Mutating a nanobody against an ascorbate-specific EIIA component

The target was the EIIA component of the ascorbate-specific phosphotransferase system (PTS) from Eubacteriales, and the binder was a nanobody. All structures and binding effects described here were computed, not measured.

Target sequence: MYLAKESIEFGYEAADWRDAVRQAGKLLLNAGAITESYIDAMINMVEAEGAYMLVAPGVAMPHARPQDGALKNGISYLTLKTPVFFPQKDDNPITLLIGVAAIDNRIHLKVMRIAAAVLKDDVELEKLKNISDTEYIFHLLNG

Starting nanobody: QVQLVESGGGLVQPGRSLRLSCAASGYTLSIFYTAWYRQAPGKQRELVASIISIGITDYADSVKGRFTISRDNGKNTVYLQMNSLKPEDTAVYYCNVLPRDYWGQGTQVTVSS

A model of the two together, with the target as the first chain:
């Protein structure tokens, strides 16, 4: 049970990819899962290493290392009103961000596998991007 | 179409080393998460090692200190370095990538005197 209802937001109007990642991080921060330094680490990694968090068409999974500022395990779920593009990824407009905080590597892996269950099928993924029902998302990702 | 090809398996004596490779081809998305699984005869498939794009790794307790997962600079190949092999490591080794859940066909590792 890693997704709090307060960490679910639909239809955010992001100015750019940095704003989108920061908002996905704020949903984790407001739930007490991370510090501000964790958000900075996610953004800095994109600037240094490129768009490492792009996991499927239209989907980014922002995350950083536990030591960058994870306080407890958590997921955030953010959909965007208009897509954003990550650096040098002009062919993948992002509309869904699933933020991840984990206190250790094993739990990080577990959370990644949970997210993978909802992202492996293009038809189901497209349905997911159009859902704006907090209860549905909460139960889907918490299992 | 995405294809995963495992290689590097074989028959070796206990205490020796092998290096497995998992090469990905035919995809347009970055490999995000790669894991090695193994399945011995009559046993369930088990996770051995995993790596994500930012370099975070994890290992099954039975292989910690002996196995190392890594990826190349081109990010198309993931390796499993297996040192100090034991008969208990005998299995078919599979690579798996997420989130799309692609699997290779496996490579046999046999550790026997």
């Amino acid at each position: 049970m890693y997704l709090a209802k307060e960490s679910i937001e639909f239809g955010y109007e992001a100015a750019d990819w940095r704003d989108a990642v920061r908002q996905a991080g704020k949903l984790l921060l407001n739930a007490g899962a991370i510090t501000e330094s964790y958000i900075d680490a996610m953004i800095n990694m994109v600037e240094a290493e490129g768009a490492y968090m792009l996991v499927a068409p239209g989907v980014a999974m922002p995350h950083a290392r536990p030591q960058d500022g994870a306080l407890k395990n958590g997921i955030s779920y953010l959909t965007l009103k208009t897509p954003v593009f990550f650096p040098q990824k002009d062919d993948n407009p992002i509309t869904l961000l699933i933020g991840v905080a984990a206190i250790d590597n094993r739990i990080h892996l577990k959370v990644m596998r949970i997210a993978a269950a909802v992202l492996k099928d293009d038809v189901e993924l497209e349905k997911l991007k159009n859902i704006s029902d907090t209860e549905y998302i909460f139960h889907l990702l918490n299992g | 179409q995405v294809q995963l090809v495992e290689s590097g398996g074989g028959l070796v004596q206990p205490g020796r080393s092998l290096r497995l490779s998992c090469a990905a081809s035919g995809y347009t998305l970055s490999i995000f998460y790669t894991a090695w699984y193994r399945q011995a005869p009559g046993k369930q498939r088990e996770l051995v090692a995993s790596i994500i794009s930012i370099g975070i790794t994890d290992y099954a307790d039975s292989v910690k200190g002996r196995f190392t997962i890594s990826r190349d600079n081109g990010k198309n190949t993931v390796y499993l370095q297996m040192n100090s092999l034991k008969p208990e490591d005998t299995a078919v080794y599979y690579c798996n990538v997420l989130p799309r859940d692609y699997w290779g066909q496996g490579t046999q590792v046999t550790v026997s005197s």

Residues are numbered sequentially along each chain, without an antibody numbering scheme. In the starting design, CDR1 placed F32 against target V55, M61, H63 and M112, and Y33 against target L109. In CDR2, I54 rested on target M45, Y52, H63 and A64, and I56 on target R65 and N105, while S53 hydrogen-bonded to the backbone of target Y52. Binder D58 and framework D61 formed salt bridges with target R106. In CDR3, L98 met target R113, P99 sat on target V55, A116 and L119, and R100 and D101 paired with target D122 and K120, respectively. This design was the first lead, and each candidate was made from the current lead and compared with it.

1. D58→Q was predicted to diminish binding. The CDR2 aspartate had formed a salt bridge with target R106, whereas the neutral glutamine hydrogen-bonded to the backbone of target N105. Binder D61 also lost its bridge to that arginine. New contacts elsewhere, including binder I52 with target H108, apparently did not make up for the lost charge pairing.

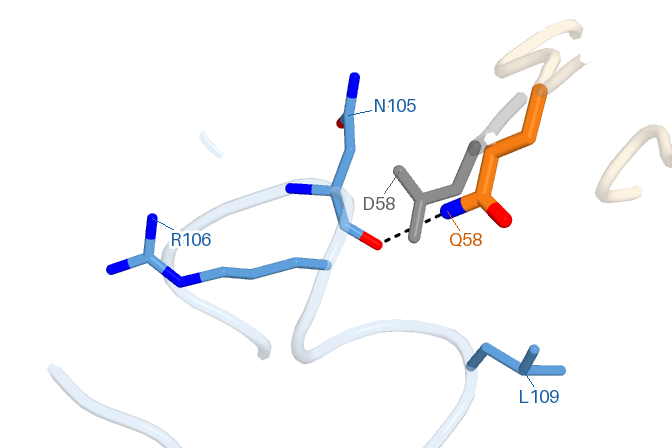
D58→Q is shown with the old side chain in gray, the new one in orange, and target N105, R106 and L109 in blue. Each close-up shows one of several predicted models, with close polar atoms joined by dashes; a bond that most other predictions lack is treated as absent in the text.

2. Y33→V gave a poorer predicted binder. The CDR1 tyrosine had leaned on L109 in a target helix, but valine kept no consistent contact with the target. It was probably too short to cover the surface that the ring had reached.

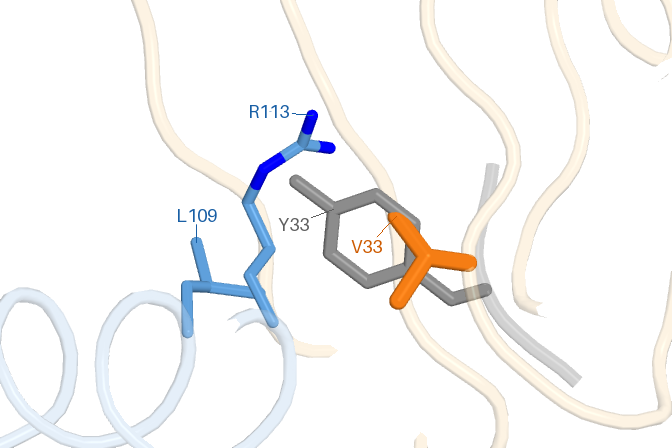
Y33→V is shown beside target L109 and R113.

3. I54→D + D101→W was computed to be strongly unfavorable. In the current lead, binder I54 lay among target M45, Y52, H63 and A64, and binder D101 paired with target K120. The candidate could not be placed reliably on the target, so its contacts were unknown. Putting a charge into a largely nonpolar site and removing a salt bridge were both plausible costs, but their effects could not be separated.

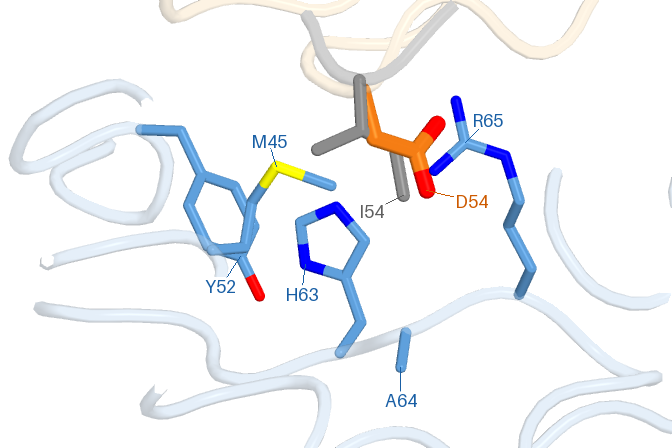
I54→D is laid onto the earlier design's pose, among target M45, Y52, H63, A64 and R65.

4. With R100→V + D101→Q, predicted binding was reduced. In CDR3, valine gave up the arginine's salt bridge to target D122 and its hydrogen bond to the backbone of target L119. Glutamine still touched target K120 but offered no opposite charge, and binder P99 lost contact with target L119. The paired change suggested that this charged patch preferred complementary charges.

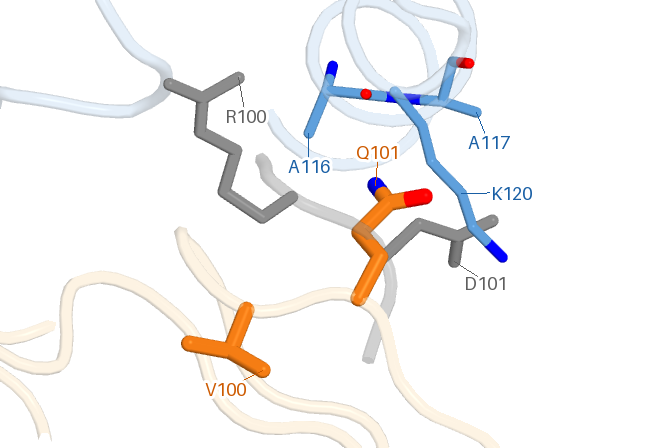
R100→V + D101→Q is shown near target A116, A117 and K120, with the old binder laid onto the new pose.

5. I56→G was predicted to be deleterious. The CDR2 isoleucine had lain against target R65 and N105, while glycine only grazed the latter. The salt bridge from binder D61 to target R106 also disappeared. Despite some new contacts elsewhere, removing the side chain probably cost useful packing and may have loosened the loop.

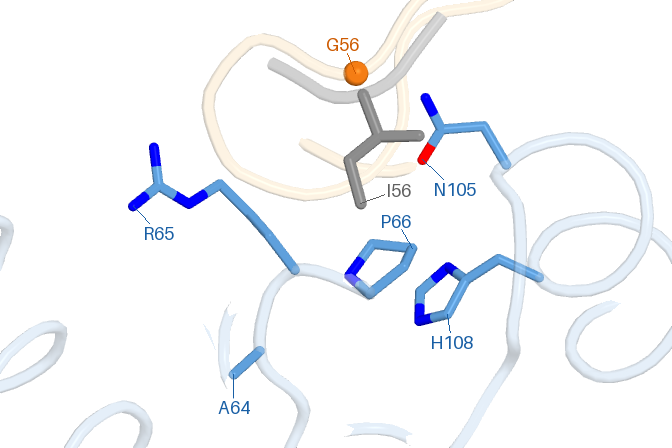
I56→G is shown with target A64, R65, P66, N105 and H108.

6. Y59→W + P99→L made a far poorer predicted binder. Binder Y59 in CDR2 had only brushed target R106, whereas P99 in CDR3 had fitted against target V55, A116 and L119. No trustworthy pose emerged for the candidate. Losing proline's compact shape and backbone restraint may have mattered, although the bulky tryptophan could also have been responsible.

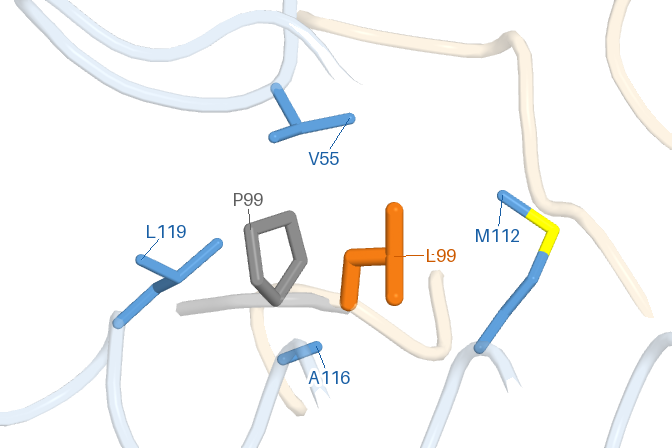
P99→L is shown with target V55, M112, A116 and L119.

7. P99→V + D101→K was predicted to diminish binding sharply. The mutations removed the proline from its hydrophobic patch and put a positive charge where aspartate had paired with target K120. Charge repulsion and an altered CDR3 shape were reasonable explanations, but the modelled complex was too uncertain to confirm either.

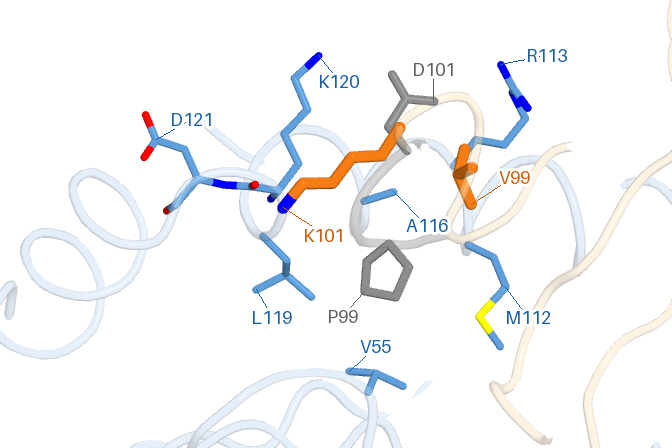
P99→V + D101→K is laid onto the earlier design's pose, near target V55, A116, L119 and K120.

8. S50→L was computed to be unfavorable. The CDR2 serine had scarcely reached target L109, and leucine made fuller contact with it. Bringing leucines together would ordinarily look helpful, so the contacts did not explain this result.

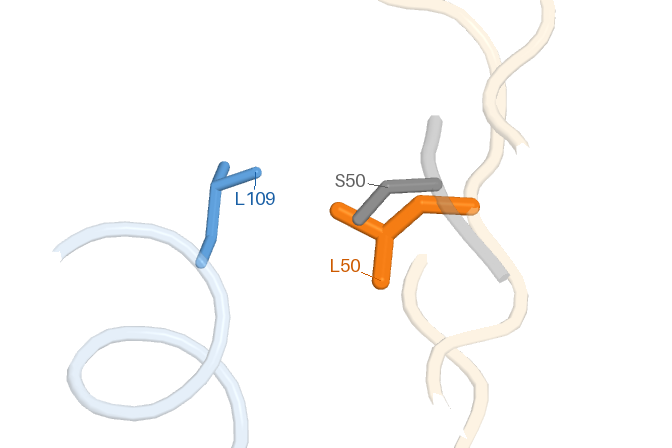
S50→L is shown next to target L109.

9. After I52→F, predicted binding was reduced. The CDR2 isoleucine had made only marginal contact with target H63 and H108, while phenylalanine pressed against target H108 and M112. However, binder D58 and D61 lost their salt bridges to target R106, and binder I56 left target R65. Accommodating the ring seemed to disturb useful interactions nearby.

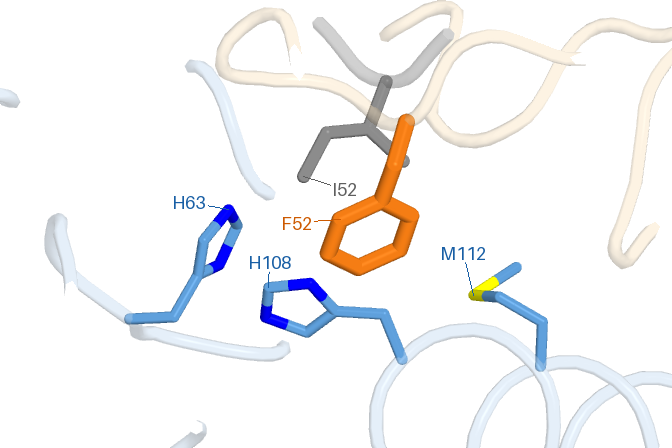
I52→F is shown among target H63, H108 and M112.

10. R100→K was predicted to boost binding, and this candidate became the current lead. Lysine preserved the CDR3 salt bridge to target D122, without the arginine's packing on target K120 or its hydrogen bond to the backbone of target L119. Positive charge thus appeared to be the useful feature here, though the contacts did not reveal why lysine did better.

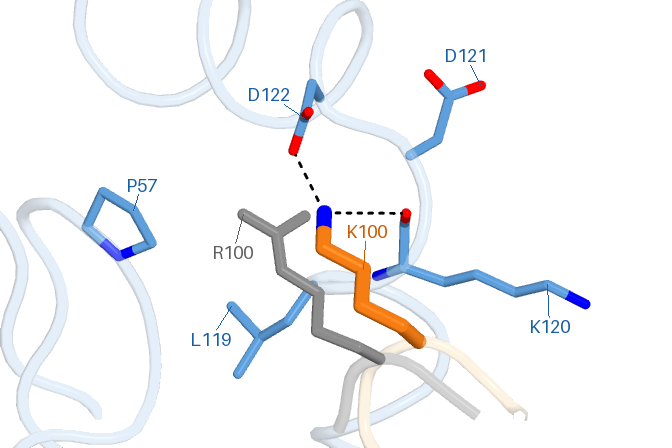
R100→K is shown with target P57, L119, K120, D121 and D122.

11. F32→V yielded a poorer predicted binder. Valine retained the CDR1 contacts with target V55 and M112 but no longer reached target M61. Binder S30 gained hydrogen bonds to the target backbone, while binder D58 and Y59 lost contacts with target R106. The smaller side chain probably filled this hydrophobic site less completely than the ring had.

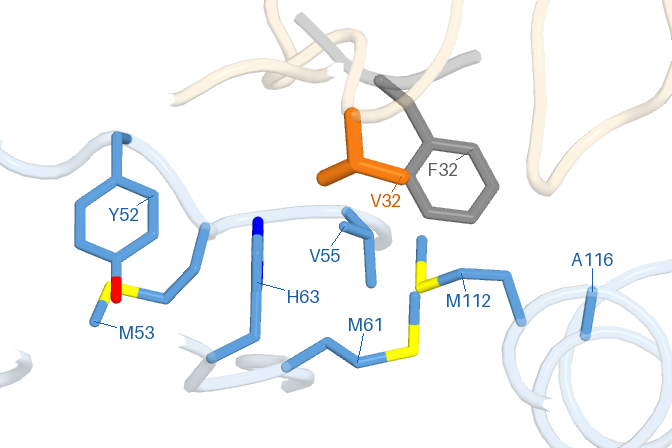
F32→V is shown with target M53, V55, M61, H63 and M112.

12. S50→I + S53→Y was predicted to be highly deleterious. Within CDR2, the new isoleucine only skimmed target L109 and R113, while tyrosine lay against target Y52 and H63, which serine had touched lightly. Contacts were lost between binder I52 and target L109, binder I54 and target H63, and binder Y59 and target R106. Added bulk may have displaced the loop, but this candidate did not isolate either mutation.

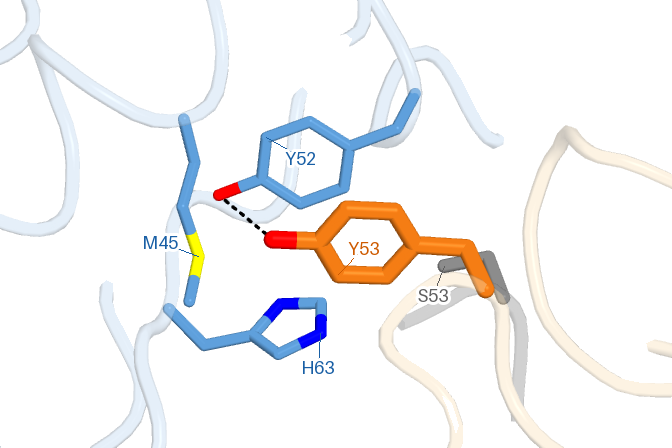
S53→Y is shown beside target M45, Y52 and H63.

13. With S30→I + I54→S, predicted binding was improved, and both mutations joined K100 in the current lead. In CDR1, serine had made no lasting contact, whereas isoleucine reached the nonpolar target loop of L54, V55 and A56. In CDR2, the new serine gave up contacts with target M45, A64 and R65, but stayed against target Y52 and H63 and hydrogen-bonded to the histidine. Binder F32 also gained contact with target M53 and H63. The benefit could have come from the new hydrophobic packing, the small polar side chain, or both.

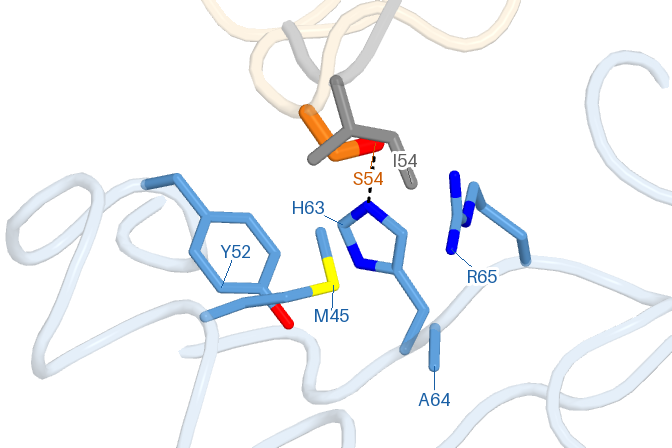
I54→S is shown among target M45, Y52, H63, A64 and R65.

14. S53→Y was computed to be strongly unfavorable. The CDR2 serine's hydrogen bond to the backbone of target Y52 gave way to ring contacts with target Y52, M53 and H63. Meanwhile, binder I30 lost target V55 and A56, and binder P99 lost target L119. Tyrosine alone was therefore enough to cause a large predicted loss in this lead, perhaps by keeping the other loops from seating.

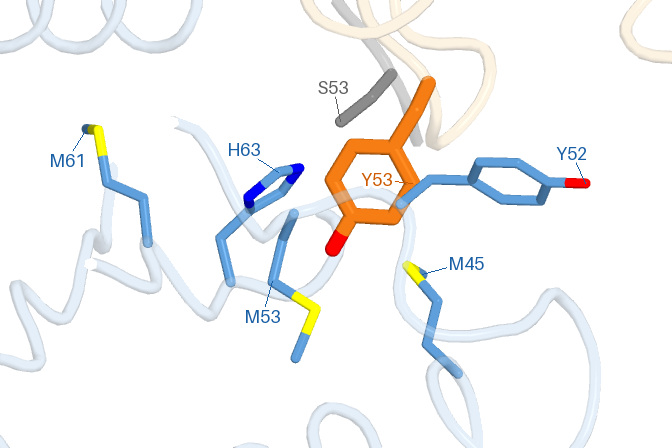
S53→Y is shown with target M45, Y52, M53, M61 and H63.

15. S54→T + D101→S was predicted to diminish binding greatly. The nanobody adopted a different pose, in which threonine touched target H63 and A102 without the former hydrogen bond to the histidine. At binder position 101, serine lost the salt bridge to target K120 and found no stable partner. Either mutation might have driven the rearrangement.

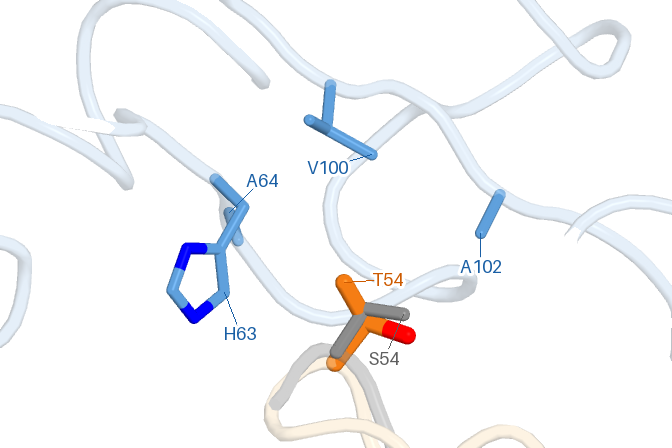
S54→T is shown near target H63, A64, V100 and A102, with the old binder laid onto the new pose.

16. I52→V was predicted to be beneficial and was carried into the current lead. Valine kept the CDR2 contacts with target L109 and M112 but no longer reached target H63. Binder I56 also lost target H108, and binder P99 lost target A116, so added contact did not explain the gain. Together with the phenylalanine result, this suggested that a compact hydrophobic side chain fitted more easily here.

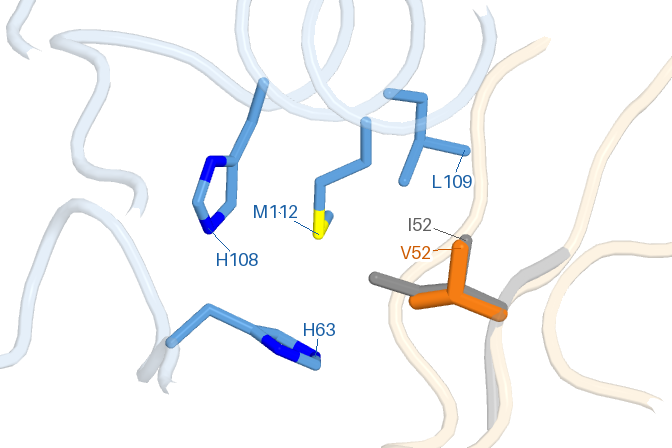
I52→V is shown with target H63, H108, L109 and M112.

17. F32→S produced a much poorer predicted binder. The CDR1 ring had nestled among target M53, V55, M61, H63 and M112, and serine held none of these contacts. The pose shifted, bringing binder Y37 and L47 onto the target while separating binder V52 from target L109 and binder S54 from target H63. As with valine, the result pointed to a need for a large hydrophobic side chain at this position.

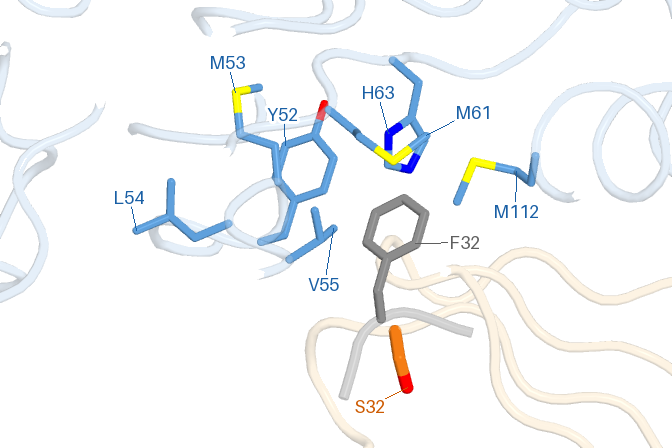
F32→S is shown among target M53, V55, M61, H63 and M112.

The best design overall was candidate 16, which carried S30→I + I52→V + I54→S + R100→K. It was a far better predicted binder than the starting nanobody, and its interface was modelled with confidence.

Final nanobody: QVQLVESGGGLVQPGRSLRLSCAASGYTLIIFYTAWYRQAPGKQRELVASIVSSGITDYADSVKGRFTISRDNGKNTVYLQMNSLKPEDTAVYYCNVLPKDYWGQGTQVTVSS

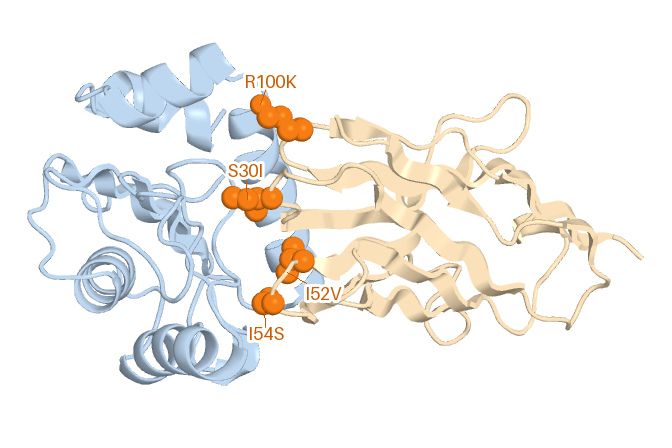
The whole final complex is shown with the target in pale blue, the binder in pale orange, and side chains that differ from the start as orange spheres.

Against this target, the predictions favored a hydrophobic center flanked by matched charges. Binder position 32 called for a large nonpolar side chain, with phenylalanine covering the site around target V55, M61 and M112. Binder Y33 and I56 did better than smaller replacements, while position 52 favored compact valine. Small polar serines at binder positions 53 and 54 supplied hydrogen bonds to target Y52 and H63, and hydrophobic binder I30 covered target V55 and A56, although I30 and S54 were supported only as a pair.

Around that center, the predictions favored acidic binder residues at 58 and 61 facing target R106, lysine at 100 facing target D122, and aspartate at 101 facing target K120, with proline kept at 99. The case for binder D61 rested on contacts alone, and that for binder P99 and D101 on combined mutations. The changes to avoid were shrinking binder F32, Y33 or I56, removing the charge pairs, and adding bulk at binder positions 50, 52 or 53, where extra local contact came with weaker predicted binding.